A phenylalanine on one of the target's strands is the most distinctive residue of this site, forming part of a hydrophobic patch bordered by charged side chains. The target was a RES domain-containing protein from Acidobacteriota, possibly just one domain of it, and the binder was a 65-residue minibinder. All structures and binding effects here were computed, and none was observed in an experiment.

Target sequence: MRIHLRGTNALWFGPGGGQPIHRFDDPDGGFRVCYLGTGVEVCFAETFLRNPPVRILALDDLAGRSLATVEVRRELRLVPMLGASLARLGVTAEMASGSDYDAAQMWSRAVWEHGDEVDGIFYRSRHDDSTLCVAVYDRAKDGLAIIGDECLTDEPVRLARILRRYGVGLTN

Starting binder: MIIRLRAKKVDGKWRLYLEIENPEDGVKFKMPIVLDYFDDIKEVVEDMKEELEDITGDEVEVTIE

Computed backbone of the complex, before any changes:
């Protein structure tokens, strides 16, 4: 799933033009990355609970975004960026710690170059460490399809659960 | 959340498959982890199971084929 600006393509693989923006982007802008959550909670956290995290959310900010459901139409070959798996892959803590984006972006490029069949990275969200994300390389974009797109206000019980989970208020 | 972890021997090598479903959200994907495991796929699977259970708080179903 992914939260995106209303009227934009939910399967967005970053801007053209060579400057990395996100944690696992190519440092030289060669390959592009689409970032997905495994559920609505992590999509909310990744969108609104950045640094600094939002504590009060305007209804207009919520209405200006959509939640896309993305179908995975083929097996994705993902490298797990999870504790014990990092050690087995021989990845150093500096490459994986991600205290700055340079190390994470260089590691992502190494994963991209590791094999022609690697489709992305499976990782824990930094904004909710109990939730999981996927970074999908643009070489795998044909394995993804949008199958639904909705506003978070369309499901008020689910929205209330998410807001309670993160202690976020709504305002007009 | 429903999490399934399946180890399967393919072409003489172990592959680790992950399937996640969020029935409320309709999220489903497969993640074949392509690792050349040496002799102890059970240790790898158990470590991954424990880590995923620690992260998510959900029970992970494990199958070794």
């Amino acid at each position: 799933m992914r939260i995106h600006l209303r009227g934009t393509n939910a399967l967005w693989f970053g801007p053209g033009g060579g400057q990395p923006i996100h944690r696992f982007d190519d440092p030289d802008g060669g390959f592009r990355v689409c970032y997905l959550g495994t559920g609505v909670e992590v999509c909310f956290a990744e969108t609104f609970l950045r640094n600094p995290p939002v504590r009060i959310l305007a209804l207009d900010d919520l209405a200006g975004r959509s939640l896309a459901t993305v179908e995975v139409r083929r097996e994705l070959r993902l490298v797990p960026m999870l504790g014990a798996s990092l050690a087995r892959l021989g990845v150093t803590a500096e490459m994986a710690s991600g205290s700055d984006y340079d190390a994470a972006q260089m590691w992502s490029r190494a994963v991209w170059e590791h094999g022609d069949e690697v489709d992305g990275i499976f990782y824990r969200s930094r904004h909710d460490d109990s939730t999981l994300c996927v970074a999908v390389y643009d070489r795998a974009k044909d394995g993804l399809a949008i199958i639904g797109d909705e506003c978070l206000t369309d499901e008020p019980v689910r929205l209330a659960r998410i807001l309670r989970r993160y202690g976020v208020g709504l305002t007009n | 959340m429903i999490i399934r972890l399946r180890a399967k021997k393919v072409d003489g090598k172990w592959r680790l498959y992950l399937e996640i479903e969020n029935p409320e959200d309709g999220v489903k994907f497969k993640m074949p982890i392509v690792l050349d495991y040496f002799d102890d796929i059970k240790e790898v699977v158990e470590d991954m199971k424990e880590e995923l259970e620690d992260i998510t708080g959900d029970e992970v179903e494990v199958t070794i084929e």

That phenylalanine, target F122, lay against binder L18, I20, M31 and L52. The binder's third strand ran past target E75, L76, R77 and L78, while its helix covered target P80, L82 and L132. Each design made one substitution in the template, meaning the best binder up to that point, and was judged against it.

Owing to R15P, the complex was predicted to weaken. Binder R15, in the second strand, had been near the like-charged target R77, whereas proline made no lasting contact. Binder V34 gained a backbone hydrogen bond to target L78, so the contacts hardly explain the loss. Proline lacks an amide hydrogen and may have disturbed the binder's own sheet.

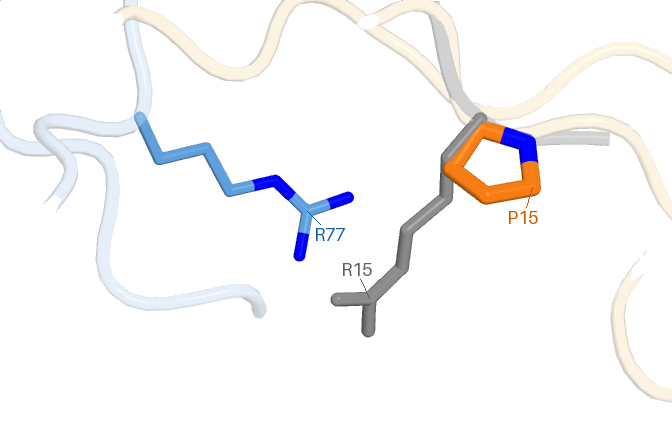
R15P beside target R77, with the old side chain in gray, the new one in orange and the target in blue. Each close-up shows one of several predicted models, with close polar atoms joined by dashes; some don't hold up in repeat predictions, and the text doesn't count them.

Put simply, L35I made the modelled binder hold the target less tightly. Leucine at this loop position had no stable partner, and isoleucine reached target P80, though binder V27 lost target T38. An added hydrophobic contact was not enough, perhaps because a β-branched residue suited the loop poorly.

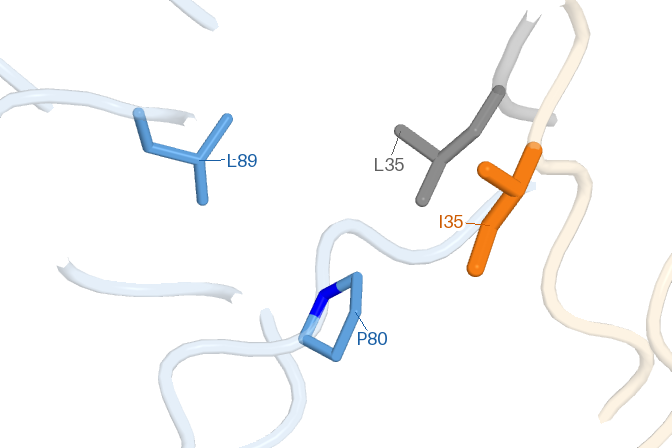
L35I with target P80 and L89.

F29I came next, and binding held about steady in the model. In the third strand, the phenylalanine had touched target T38, V72 and V134, while isoleucine kept only V72. A smaller hydrophobic residue seemed tolerable here, but it brought no advantage and was not kept.

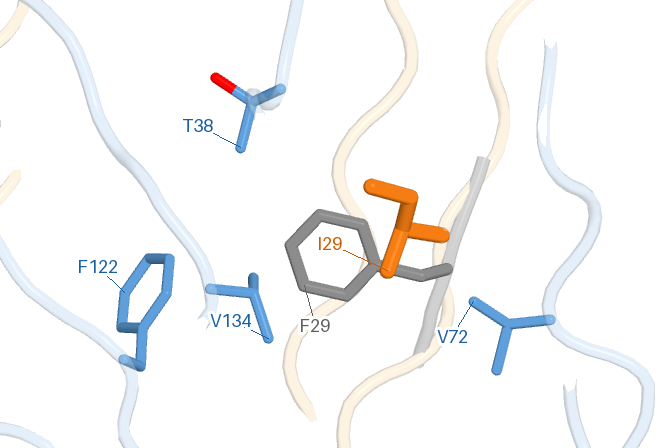
F29I with target T38, V72, F122 and V134.

When M48I was applied, the predicted association weakened. Methionine had extended from the binder's helix to target P80, whereas isoleucine only grazed target S85. The shorter, branched side chain probably could not span that gap.

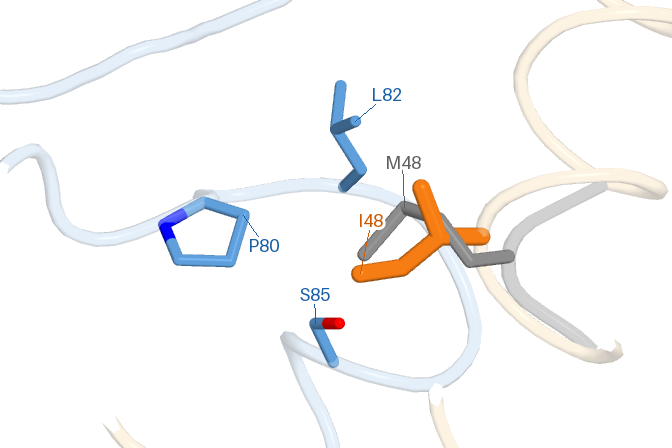
M48I with target P80, L82 and S85.

The M48T variant showed reduced predicted binding. Threonine gave up target P80 and found no replacement. Salt bridges appeared from binder D25 to target R161 and from binder D36 to target R77, but evidently did not compensate. As with isoleucine, insufficient reach was a plausible cause.

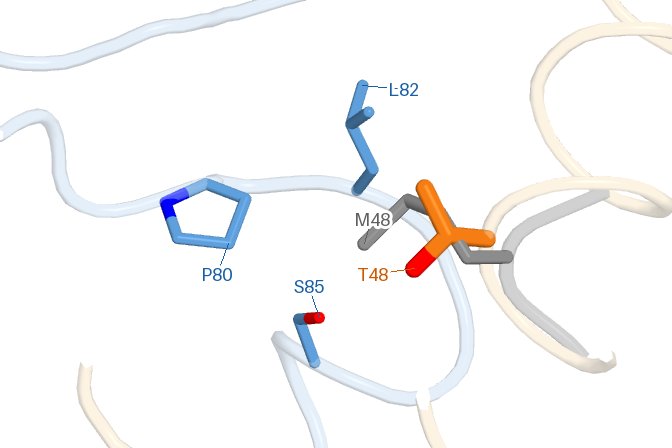
M48T with target P80, L82 and S85.

With D25I, the computed complex became weaker. This loop aspartate had rested against target M1 and V40 and hydrogen-bonded to the V40 backbone. Isoleucine touched target M1 and G39 but could not make that bond. The hydrogen bond was apparently worth more than relief from the nearby negative charge of target E41.

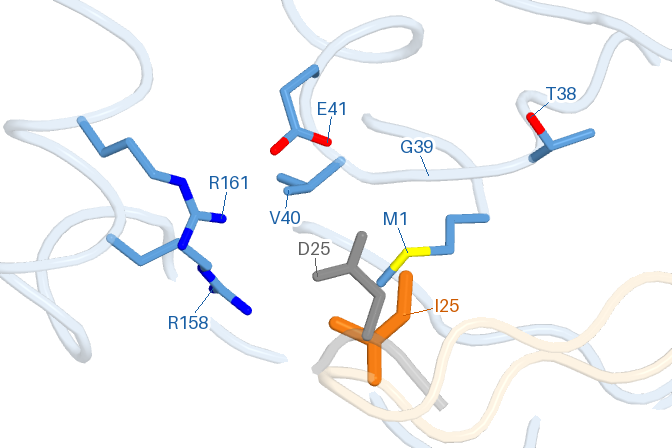
D25I among target M1, T38, G39, V40, E41, R158 and R161.

I55F left the binder with a looser predicted hold on the target. Like isoleucine, phenylalanine at this helix position met target R124, S130 and L132, and it added L82. However, binder L52 lost target F122 and binder T56 lost target L132, suggesting that the ring had pushed its neighbors off the hydrophobic patch.

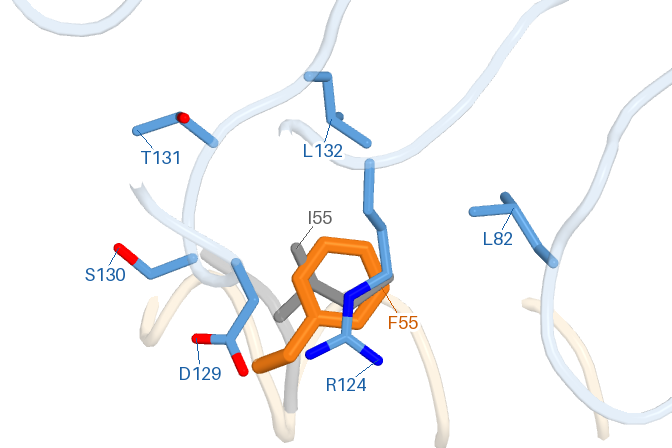
I55F among target L82, R124, D129, S130, T131 and L132.

P32E was tried, and binding rose in the model. Proline in the third strand had simply leaned on target E75, L76 and R77. Glutamate formed a salt bridge with R77 and backbone hydrogen bonds with target L76 and L78, despite sitting near the like-charged E75. Binder V34 also bonded to the L78 backbone and settled against L78 and V79. Restoring an amide hydrogen probably let the two strands pair, with the charge match adding support. This design became the template.

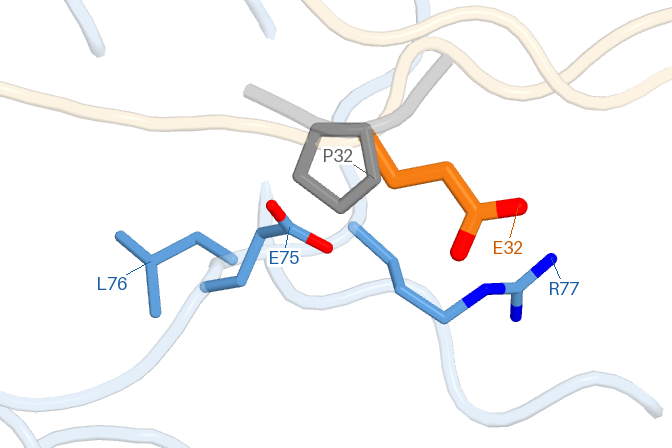
P32E with target E75, L76 and R77.

On applying K30P, the predicted interaction strengthened. Lysine, also in the third strand, had only brushed target R74, E75 and L76. Proline nestled against target V72 and E75 and made a backbone hydrogen bond with L76, which a proline can do through its carbonyl. Elsewhere, binder L35 reached target P80 and binder D36 bonded to target H114, although binder E51 lost a salt bridge to target R124. The ring may have both filled space and steadied the strand. The template now carried P32E and K30P.

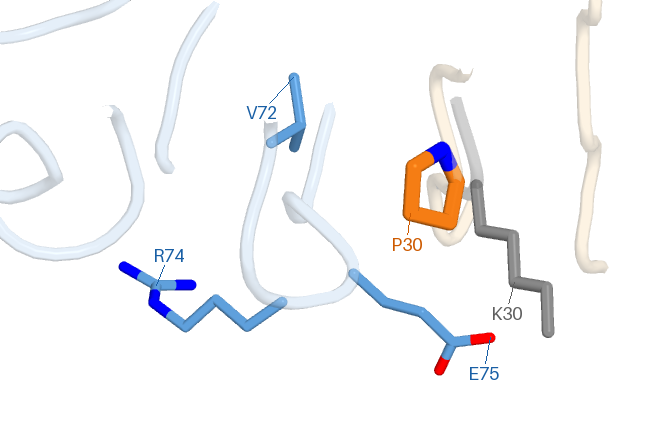
K30P with target V72, R74 and E75.

The M48F variant bound less well in the prediction. Phenylalanine preserved methionine's contact with target P80, but binder N22 lost its hydrogen bond to the target T38 backbone, and binder D25 lost target M1 and G39. Reach alone therefore seemed insufficient. A rigid ring may have shifted the whole binder where slender, flexible methionine could adapt.

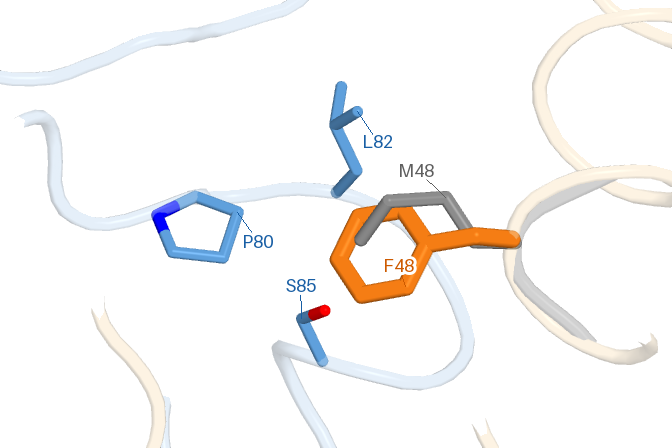
M48F with target P80, L82 and S85.

After V34L, the modelled complex stayed about as strong as before. In the loop following the third strand, leucine retained valine's contacts with target R77, L78 and V79, along with the L78 backbone bond. It added target V118, while binder D36 lost its bond to target H114. Those changes may have cancelled out, and valine stayed.

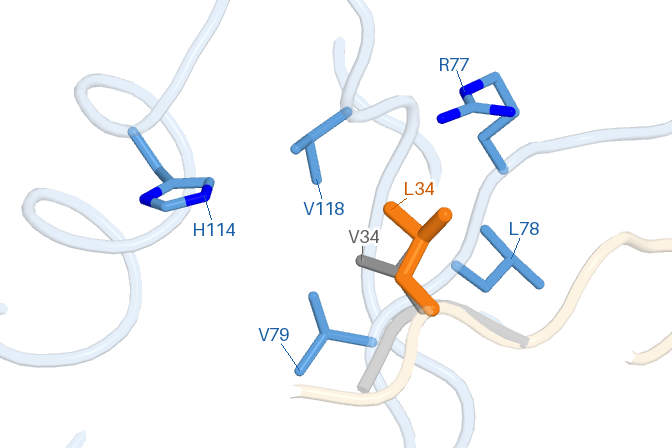
V34L with target R77, L78, V79, H114 and V118.

In short, E51T left the predicted grip much the same. Threonine in the helix still touched target L82 and G83 but lacked glutamate's hydrogen bond to the G83 backbone. Binder D47 exchanged its salt bridge with target R88 for a bond to the target A84 backbone. This polar region seemed to accept alternative arrangements, and the template was unchanged.

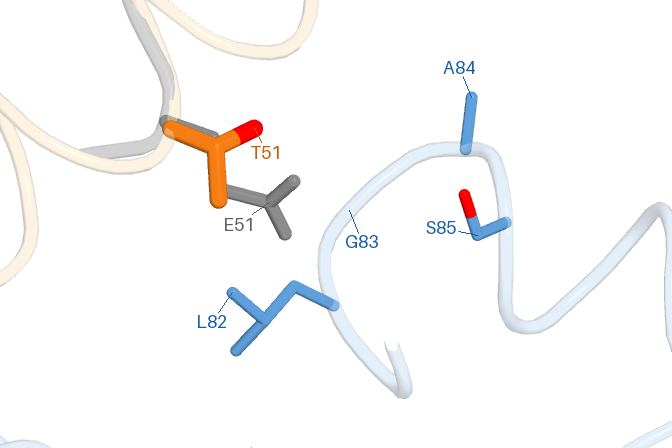
E51T with target L82, G83, A84 and S85.

Next was P30N, and computed binding dropped. Asparagine kept the backbone bond with target L76 but lost proline's contacts with V72 and E75, and binder F29 came away from L76. This suggested that proline offered more than the hydrogen bond, probably through its nonpolar ring and its rigidity.

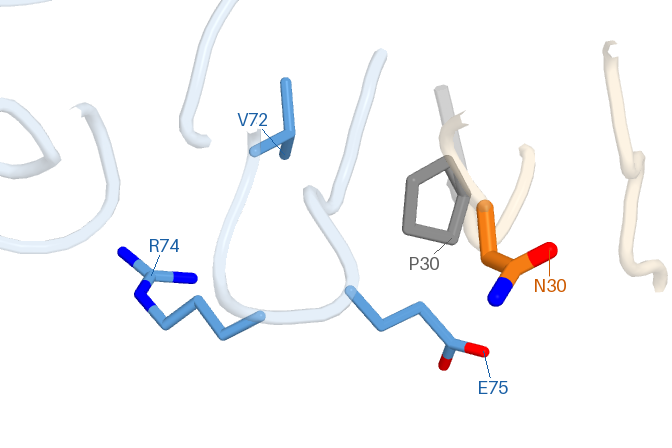
P30N with target V72, R74 and E75.

When E24M was introduced, binding was expected to persist about unchanged. The loop glutamate had formed a salt bridge with target R161, and methionine had no consistent partner. That ion pair apparently contributed little, as is common where water competes for the charges. The substitution was not carried forward.

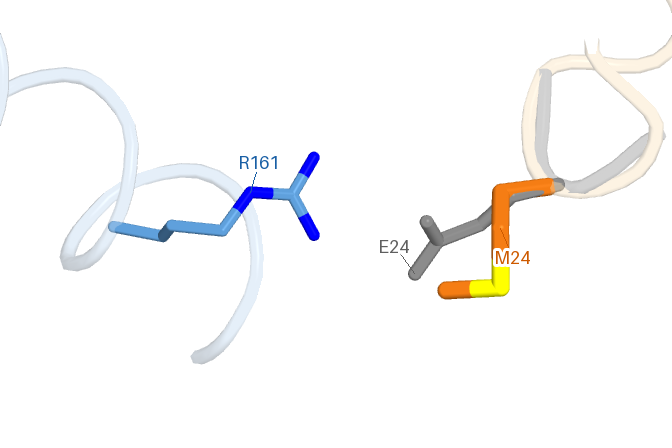
E24M with target R161.

The E32Y variant showed greatly reduced predicted binding. Tyrosine kept the backbone bonds with target L76 and L78, but merely lay against R77 where glutamate had made a salt bridge. Binder V34 also lost target V79. Strand pairing alone was evidently not enough, and the missing negative charge, the added bulk or both were likely responsible.

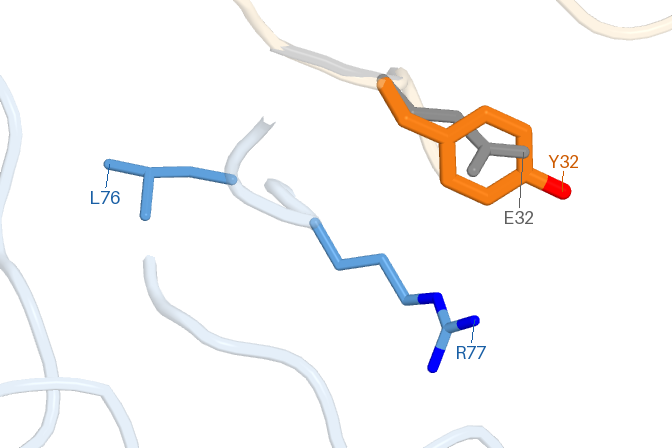
E32Y with target L76 and R77.

Following I33M, the complex was predicted to remain about as stable. Isoleucine in the third strand had touched target P80, and methionine touched both P80 and F122, while binder D36 lost its bond to target H114. Either hydrophobic side chain seemed adequate, and isoleucine was retained.

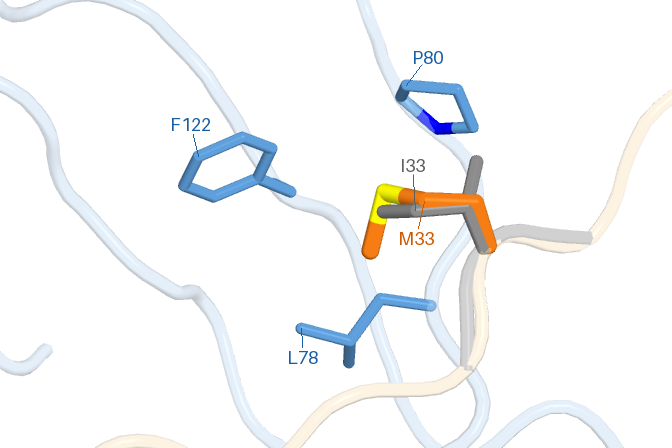
I33M with target L78, P80 and F122.

F29M made the binder cling less tightly in the model. In this template, phenylalanine touched target L36, V72, L76 and V134, and methionine kept only V72 and V134. Binder N22 and D25 also lost contacts around target M1, T38 and G39. The ring may have helped seat that end of the binder. Isoleucine had been tolerated with fewer contacts, though on the earlier template, so a strict need for an aromatic residue was not established.

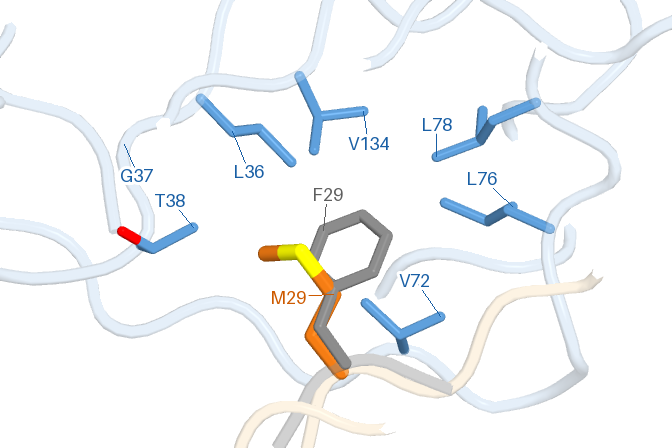
F29M among target L36, G37, T38, V72, L76, L78 and V134.

The best design overall carried P32E and K30P. It was predicted to bind far better than the starting binder, with a confidently modelled interface.

Final binder: MIIRLRAKKVDGKWRLYLEIENPEDGVKFPMEIVLDYFDDIKEVVEDMKEELEDITGDEVEVTIE

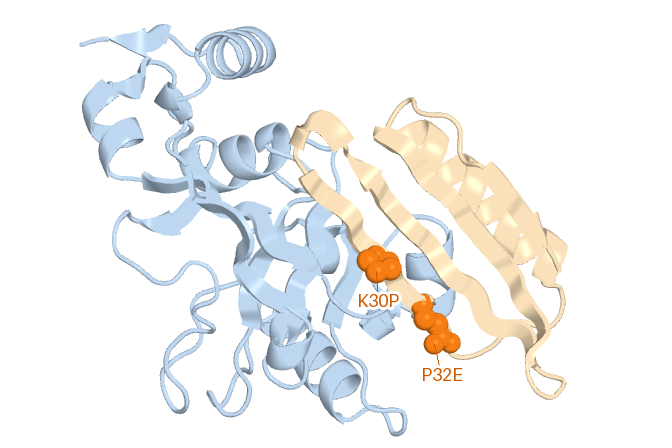
The whole final complex, with the target in pale blue, the binder in pale orange and the side chains that differ from the start as orange spheres.

Above all, the predictions favored a binder strand that paired with the backbone of target L76 and L78, through binder positions 30, 32 and 34. Position 30 did best with proline against target V72 and E75, and position 32 with glutamate facing target R77. Position 34 accepted valine or leucine.

Around that strand, the models favored well-fitted hydrophobic residues: phenylalanine at binder 29, isoleucine or methionine at 33, flexible methionine at 48 against target P80, and isoleucine at 55 beside target L132. Binder L18, I20, M31 and L52 covered target F122, although they were never varied. Aspartate at binder 25, bonded to the target V40 backbone, was preferred to isoleucine, while the glutamates at 24 and 51 were replaceable.

The predictions argued against aromatic rings at binder 32, 48 and 55, short β-branched residues at 48, isoleucine at 35, methionine at 29, asparagine at 30 and proline at 15 or 32. Neither adding a contact nor removing a like-charge neighbor was enough by itself to improve predicted binding.